# Reading the interface between a minibinder and DarP

The target is the dual-action ribosomal maturation protein DarP from Nitrosomonas, or possibly one domain of it. Its binding site is mostly helical. Arg19, Arg20, Arg22 and Arg79 form a basic cluster beside the nonpolar Ala23, Ala26 and Leu27, while a second stretch runs from Gln87 through Arg94 and Ile98 to His105.

Target sequence: MQNNIKHDADQESPLSKTRRKRAMHALQDIGEQLVTLDLQQIAELDLPEILKDALFEAKRITKHEAHRRQLQYIGKLMRKIDVAPIQEKINSVRSTSIHHTAWLHLLERWRERLLADEATFTEFGQQYPNADLQRLRILVRNTIKEKLAGKPPKNFRALFQELRSIIPEKTPLN

Starting binder: DDDDDLYTEEELQEMAADIIELSSEIQELASEIIESKDGDEEDIFLLQLLIIVFESEVNFFLQAVKVYLESQ

Backbone model:
């Protein structure tokens, strides 16, 4: 009786079996991304303790097949929770990361331009009026000197840190 | 460092293609539910899950495009 009842319902809906496979695949993909979050990021989510324990175990597993089985288990646990906050956290982490990378690239590009072209100082000062351009000129001159002398890149790094102090990092809060 | 590089045009095009594929999966599921007239809780859960992922990928793609354009 029990097998016939379940068999009849499931057998009449091959689409239901396909949908269940898609759901588990989607949950495993989210779970895989969730496993990549660091311990602090996971702690900021209000996750059930059993799910947090499963995530920490996944981080420790080094064997490919055991890791895949752990991701399947995590996906099963996630069927019982609201996934929207998890996806929002993953997206927030990804967005912060690309904005941080863009900011570092902007700093490096300004440094390269300042080292290459004197006219860049005027442009920089127009865009960042609070900048100490005299300090930047000193750092650029000293960077050129240390490079020509084959010295360690002390002023090259100091120039980056000065630009970092002037140019604010954009946040995706807005 | 490779992990800290900005997205390329080709990577952005791949992200857009993935979003289109996800939208097709949503359309297919919705059509299957409508034709079968058999929208149980599991079908709605999957549709909601795909929509959540779709919205997240679209929002992230917009951010990636903005960053790419600012880097030009």
């Amino acid at each position: 009786m029990q097998n016939n009842i379940k068999h009849d319902a499931d057998q009449e809906s091959p689409l239901s079996k396909t949908r269940r496979k898609r759901a588990m695949h989607a949950l495993q993909d989210i779970g895989e991304q969730l496993v990549t979050l660091d311990l602090q990021q996971i702690a900021e989510l209000d996750l059930p303790e059993i799910l947090k324990d499963a995530l920490f175990e996944a981080k420790r597993i080094t064997k490919h097949e055991a890791h895949r089985r752990q991701l399947q288990y995590i996906g099963k646990l996630m069927r019982k929770i609201d996934v929207a906050p998890i996806q929002e956290k993953i997206n927030s982490v990804r967005s912060t990361s690309i904005h941080h990378t863009a900011w570092l690239h902007l700093l490096e590009r300004w440094r390269e331009r300042l080292l290459a072209d004197e006219a860049t100082f005027t442009e920089f000062g127009q865009q960042y009026p609070n900048a100490d351009l005299q300090r930047l000129r000193i750092l650029v001159r000293n960077t050129i000197k240390e490079k020509l002398a084959g010295k360690p890149p002390k002023n090259f790094r100091a120039l980056f840190q000065e630009l970092r102090s002037i140019i604010p990092e954009k946040t995706p809060l807005n | 460092d490779d992990d800290d590089d900005l997205y390329t045009e080709e990577e952005l095009q791949e992200m857009a293609a993935d979003i289109i594929e996800l939208s097709s999966e949503i359309q297919e599921l919705a059509s299957e539910i409508i034709e079968s007239k058999d929208g149980d809780e599991e079908d709605i859960f999957l549709l909601q899950l795909l929509i959540i992922v779709f919205e997240s990928e679209v929002n992230f793609f917009l951010q990636a495009v903005k960053v790419y354009l600012e880097s030009q």

The 72-residue binder meets DarP mainly through its second helix, with help from the first helix and the N-terminal loop. Each effect described here rests on a predicted interface, so structures and outcomes alike are computed, not measured. Every mutant is compared with its parent, the best design up to that point. Mutated residues always belong to the binder.

## The N-terminal loop and the second helix

Would glutamate in place of Leu6, with isoleucine in place of Val53, be a gain or a loss for binding to DarP? A large predicted loss. In the parent, Leu6 rests against the target's Thr101, Ala102 and His105, and Val53 against its Ile30. The mutant has no reliable binding mode. A charge may suit Leu6's partly nonpolar patch poorly, but either mutation could be responsible.

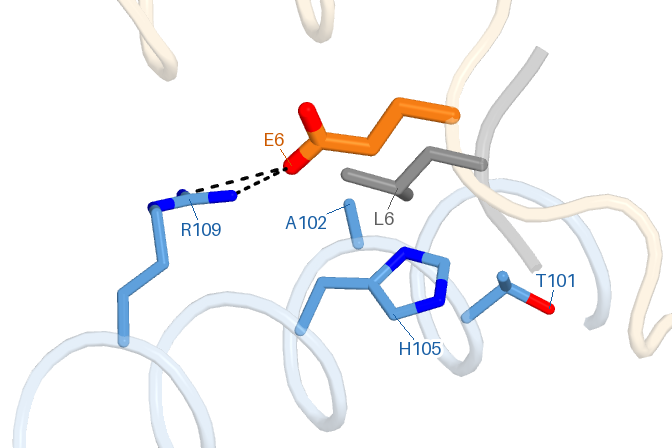
Glutamate in place of Leu6 near the target's Thr101, Ala102 and His105, with the old side chain gray, the new one orange and target residues blue. Throughout, dashed lines are the polar contacts of just the one model drawn; only those that persist from model to model count as bonds in the text.

With alanine in place of Asp38, histidine in place of Phe45 and lysine in place of Phe60, is binding tightened or loosened? Greatly loosened, by the look of the prediction. Asp38 has no stable contact to lose, but Phe45 covers the target's Leu27, and Phe60 its Arg94, Ser95 and Ile98. The mutant cannot be placed with confidence, perhaps because two hydrophobic rings go and a positive charge arrives beside an arginine.

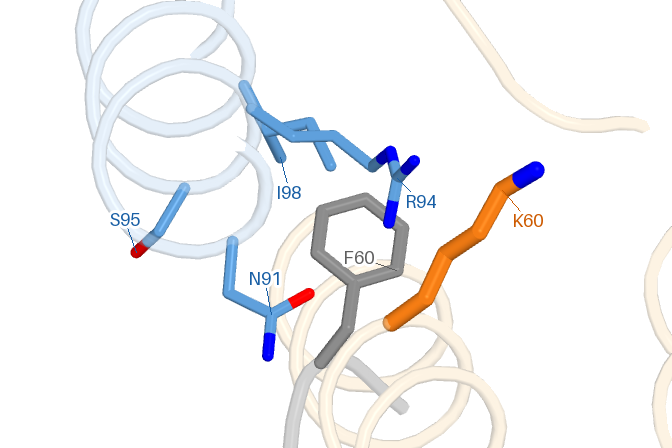
Lysine in place of Phe60, with the target's Arg94, Ser95 and Ile98.

True or false: glutamate in place of Asp4, tyrosine in place of Glu28 and proline in place of Glu57 weaken binding. True, it is predicted to become much weaker. Asp4 only grazes the target's Thr101, while Glu28 and Glu57 form salt bridges with its Arg22 and Arg94. No dependable complex emerges. Proline, which lacks the backbone hydrogen a helix needs, is a plausible culprit.

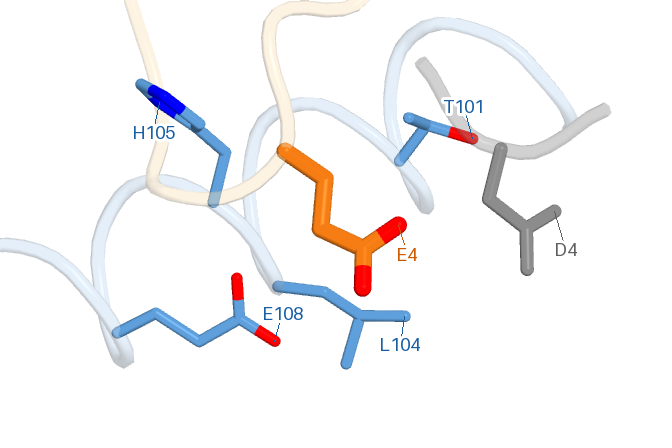
Glutamate in place of Asp4, overlaid on the parent's pose near the target's Thr101 and His105.

Would glutamate in place of Leu46, with methionine in place of Phe60, be a gain or a loss? A heavy loss, as modelled. Leu46 lies against the target's Arg19, Arg22 and Ala23. Glutamate keeps Ala23 and forms salt bridges with Arg19 and Arg20, while methionine touches DarP's Asn91 and Arg94 but leaves Ser95 and Ile98. The binder shifts, and its Val53 parts from the target's Ile30. The new salt bridges apparently cannot repay the lost packing.

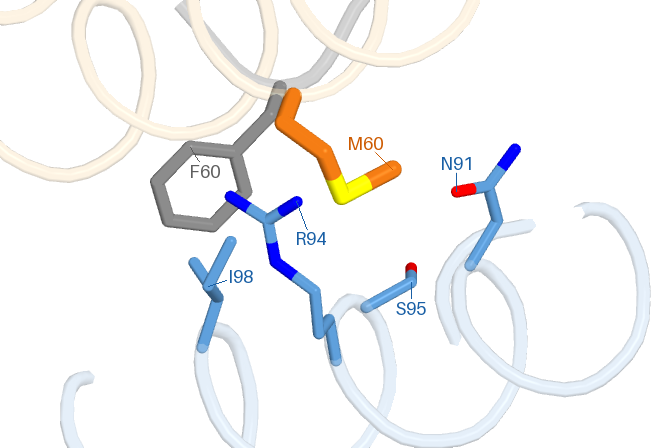
Methionine in place of Phe60, with the target's Asn91, Arg94 and Ile98.

## The middle of the second helix

With glutamine in place of Glu57 and aspartate in place of Gln63, is binding tightened or loosened? Tightened, the prediction suggests. Position 57 gives up its salt bridge to the target's Arg94, and position 63 moves its hydrogen bond from the target's His99 to Ser95. Elsewhere, the binder's Ser56 bonds to DarP's Asn91 and its Leu49 reaches Ala23. The helix may simply sit better, though neither mutation can be credited alone. This mutant becomes the parent.

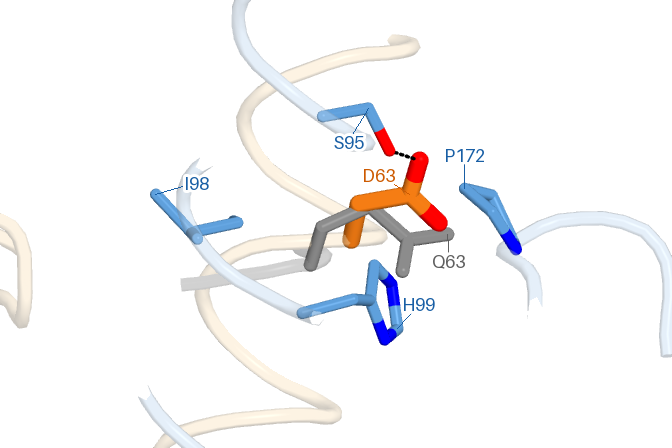
Aspartate in place of Gln63, with the target's Ser95, Ile98 and His99.

True or false: glutamine in place of Val53 and histidine in place of Phe60 weaken binding. False, it is predicted to become stronger. Val53 scarcely reaches the target's Ile30, whereas glutamine hydrogen-bonds to Arg22 and leans on Ala26. Histidine keeps only DarP's Arg94 from the phenylalanine's patch, and the binder's Asp4 gains a backbone hydrogen bond to the target's His105. Glutamine's longer, polar side chain probably suits a spot within reach of an arginine. Both mutations carry forward.

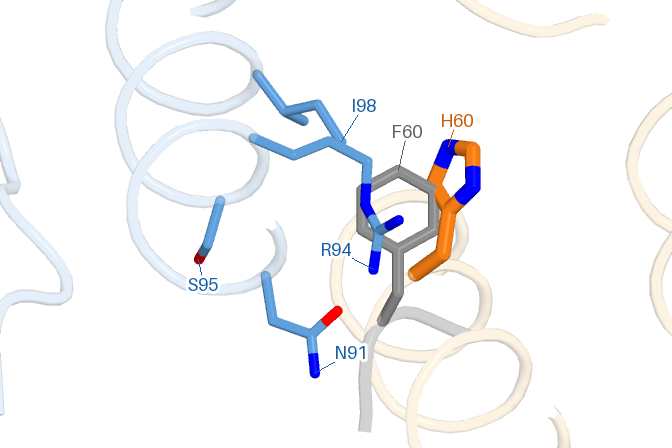
Histidine in place of Phe60, with the target's Arg94, Ser95 and Ile98.

Would tyrosine in place of Phe45, with phenylalanine in place of His60, be a gain or a loss? A predicted loss. Tyrosine adds the target's Ala23 to its Leu27 and Arg79 contacts, and phenylalanine recovers Ser95 and Ile98. However, the binder's Gln53 and Asp4 lose their hydrogen bonds to DarP's Arg22 and His105. Extra packing here seems to come at the expense of polar contacts farther away, and the parent stays.

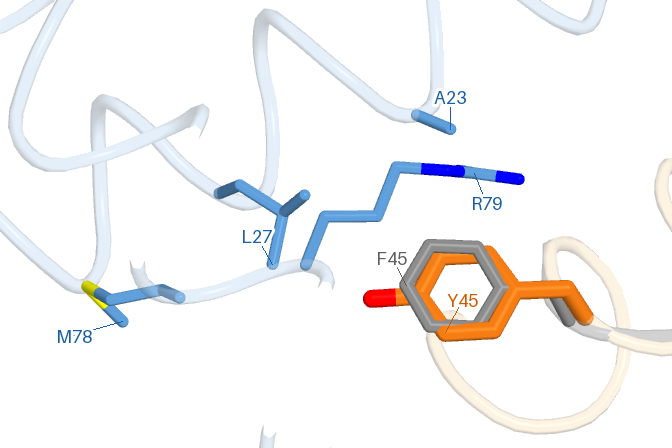
Tyrosine in place of Phe45, with the target's Ala23, Leu27 and Arg79.

## The binder's loops

With serine in place of Asp5, glutamate in place of Lys37 and proline in place of Gly39, is binding tightened or loosened? Tightened, going by the model. None of these loop positions holds a steady target contact before or after, although the binder's Glu42 now lies against DarP's Arg20. The contacts explain little. A stiffer loop, or more negative charge near the basic cluster, might help. This mutant is the new parent.

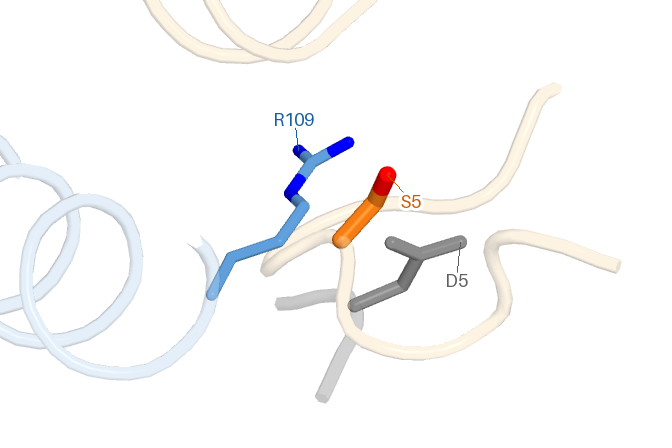
Serine in place of Asp5, with the target's Arg109.

## Contacts around Arg22 and Arg94 of DarP

True or false: arginine in place of Glu32 and leucine in place of Ser56 weaken binding. True, it is expected to become far weaker. The salt bridge from position 32 to the target's Arg19 turns into a meeting of like charges. Ser56 hydrogen-bonds to DarP's Gln87, Asn91 and Arg94, which a leucine side chain cannot do. Leucine touches the target's Ile90 instead, and the binder moves. Both mutations probably cost something.

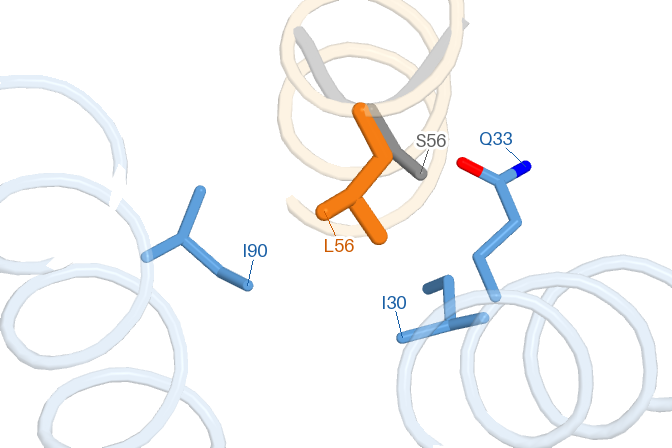
Leucine in place of Ser56 near the target's Ile30, Gln33 and Ile90, with the parent overlaid on the new pose.

Would alanine in place of Glu25, with phenylalanine in place of Leu50, be a gain or a loss? A loss, as computed. Glu25's salt bridge to the target's Arg22 disappears. Phenylalanine presses on that arginine, which Leu50 only brushes, and the binder's Gln53 loses its hydrogen bond to it. Arg22 appears better served by polar partners than by a ring.

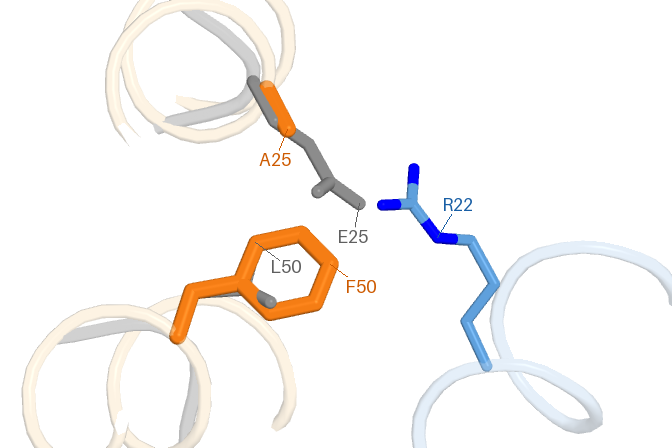
Alanine in place of Glu25 and phenylalanine in place of Leu50, with the target's Arg22.

With tyrosine in place of Glu25, asparagine in place of Asp43 and aspartate in place of Gln53, is binding tightened or loosened? Sharply loosened, the model suggests. The mutations remove the charges that pair with the target's Arg22 and Arg19, and shorten the side chain that hydrogen-bonds to Arg22. Aspartate might also be repelled by DarP's Asp29, but with no trustworthy pose this remains conjecture.

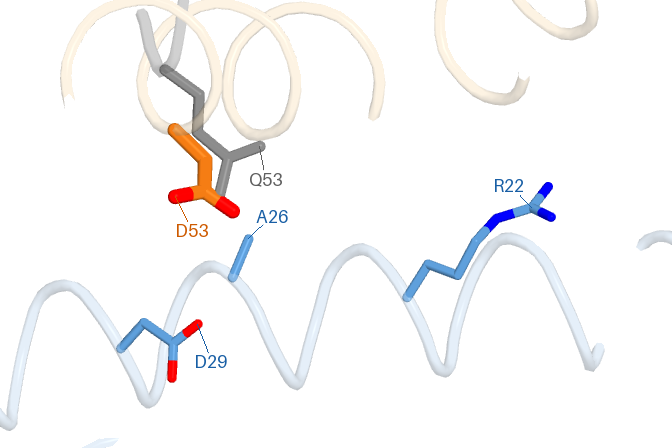
Aspartate in place of Gln53, with the target's Arg22, Ala26 and Asp29.

True or false: isoleucine in place of Glu25, glutamate in place of Asp63 and methionine in place of Lys66 weaken binding. True, predicted binding falls steeply. Isoleucine touches the target's Arg22 but cannot form a salt bridge, and the binder's Gln53 again loses its bond there. Glu63 retains hydrogen bonds to DarP's Ser95 and His99 but leaves Ile98, while Met66 loses the lysine's contact with His99. Both ends of the interface seem to suffer.

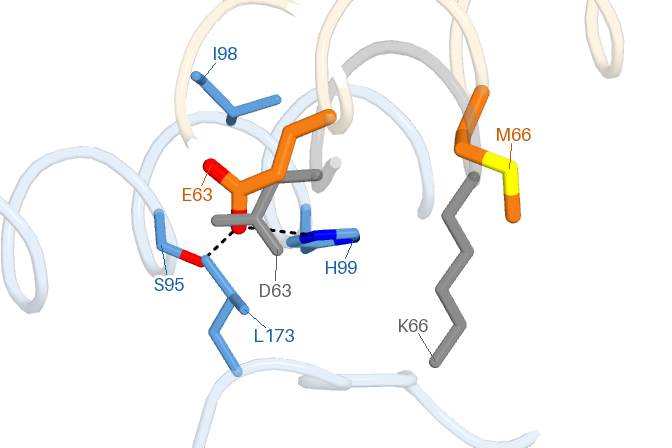
Glutamate in place of Asp63 and methionine in place of Lys66, with the target's Ser95, Ile98 and His99.

Would leucine in place of Ser56, glutamate in place of His60 and proline in place of Ser71 be a gain or a loss? A large loss in the prediction. Leucine trades the serine's hydrogen bonds for contact with the target's Gln33. Glu60 hardly reaches DarP's Arg94 despite its opposite charge, and Pro71 loses a faint contact with Arg109. The binder slides onto the target's Val83. Both mutants carrying Leu56 shift, suggesting that the serine helps fix the helix in position.

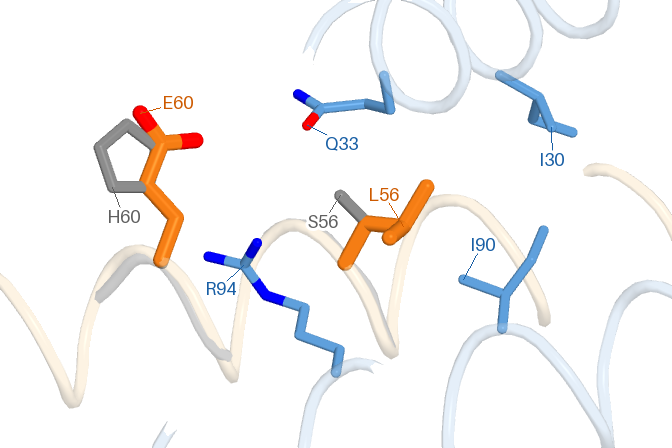
Leucine in place of Ser56 and glutamate in place of His60 near the target's Gln33, Ile90 and Arg94, with the parent overlaid on the new pose.

With proline in place of His60 and methionine in place of Lys66, is binding tightened or loosened? Much loosened, according to the model. Proline still touches the target's Arg94, but Met66 leaves His99 and only skims Leu173. The binder's Ser56 loses its hydrogen bonds to DarP's Gln87 and Asn91, perhaps because proline distorts the helix one turn away.

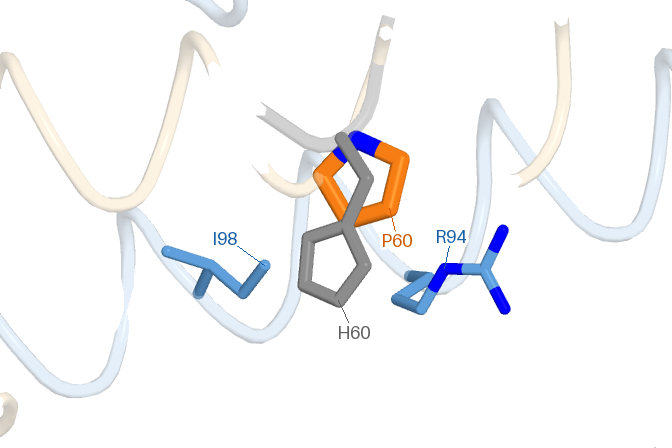
Proline in place of His60, with the target's Arg94 and Ile98.

## DarP's basic cluster

True or false: isoleucine in place of Leu6 and arginine in place of Leu46 weaken binding. True, it is predicted to become much weaker. In the parent, Leu6 sits on the target's Ile98 and Thr101, and Leu46 on its Arg19, Arg22 and Ala23. The mutant finds no convincing placement. Both mutants with a charge at 46 fare badly, so this position probably needs a hydrocarbon against the arginines' nonpolar stems.

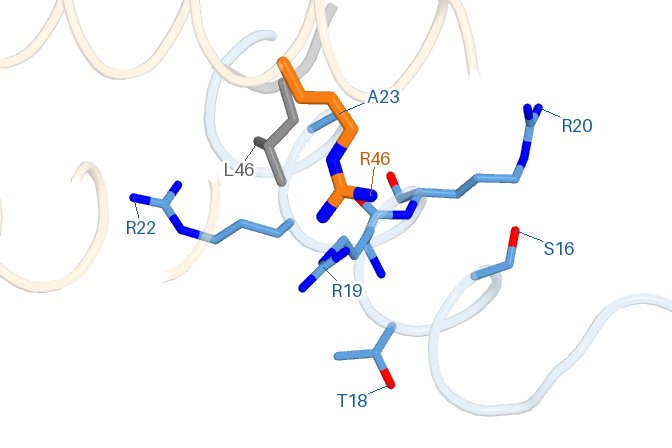
Arginine in place of Leu46, overlaid on the parent's pose beside the target's Arg19, Arg22 and Ala23.

Would alanine in place of Glu25 and alanine in place of Glu42 be a gain or a loss? A severe predicted loss. Glu25 pairs with the target's Arg22, and Glu42 with its Arg20 and Arg79. Alanine can make none of these salt bridges, and the mutant's position is left uncertain. Charge pairing probably helps anchor this end of the binder.

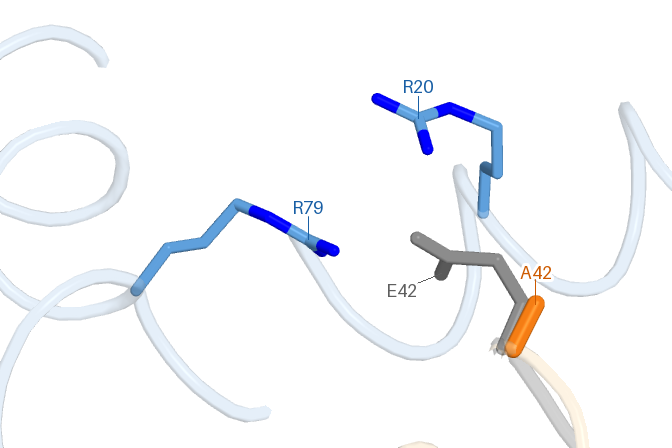
Alanine in place of Glu42, overlaid on the parent's pose with the target's Arg20 and Arg79.

## What DarP wants from a binder

The best design is the mutant that introduces Ser5, Glu37 and Pro39, and it inherits Gln53, Gln57, His60 and Asp63. It is predicted to bind far better than the starting binder, with a confidently modelled interface.

Final binder: DDDDSLYTEEELQEMAADIIELSSEIQELASEIIESEDPDEEDIFLLQLLIIQFESQVNHFLDAVKVYLESQ

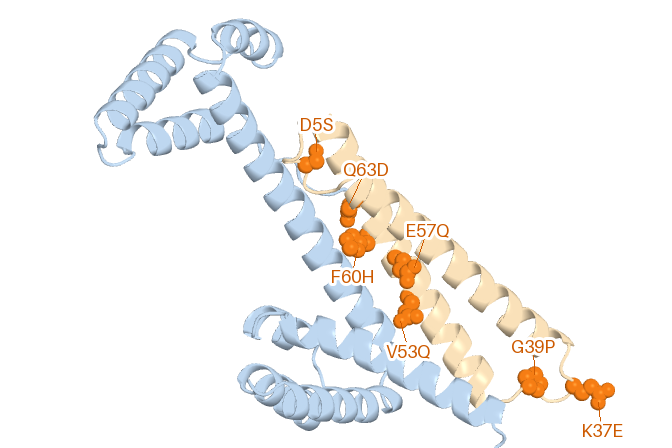
The final complex, with DarP pale blue, the binder pale orange and side chains that differ from the start as orange spheres.

Because the mutations come in groups, preferences at single positions are inferences. The predictions favor acidic binder residues at 25, 32, 42 and 43, facing DarP's Arg19, Arg20, Arg22 and Arg79. Within that charged rim, they favor hydrophobic Phe45, Leu46 and Leu49 over the target's Ala23, Ala26 and Leu27.

Farther along, the favored side chains are polar. The binder's Gln53 bonds to the target's Arg22, its small Ser56 to Gln87, Asn91 and Arg94, and its Asp63 to Ser95 and His99. His60 rests on DarP's Arg94 and Lys66 on its His99, while the binder's Leu6, Tyr7 and Val67 cover the target's Ile98.

The predictions argue against a charge at 46, a positive residue at 32, a bulky nonpolar one at 56, proline within the second helix, and any trade of the polar bonds to DarP's Arg22 for extra packing.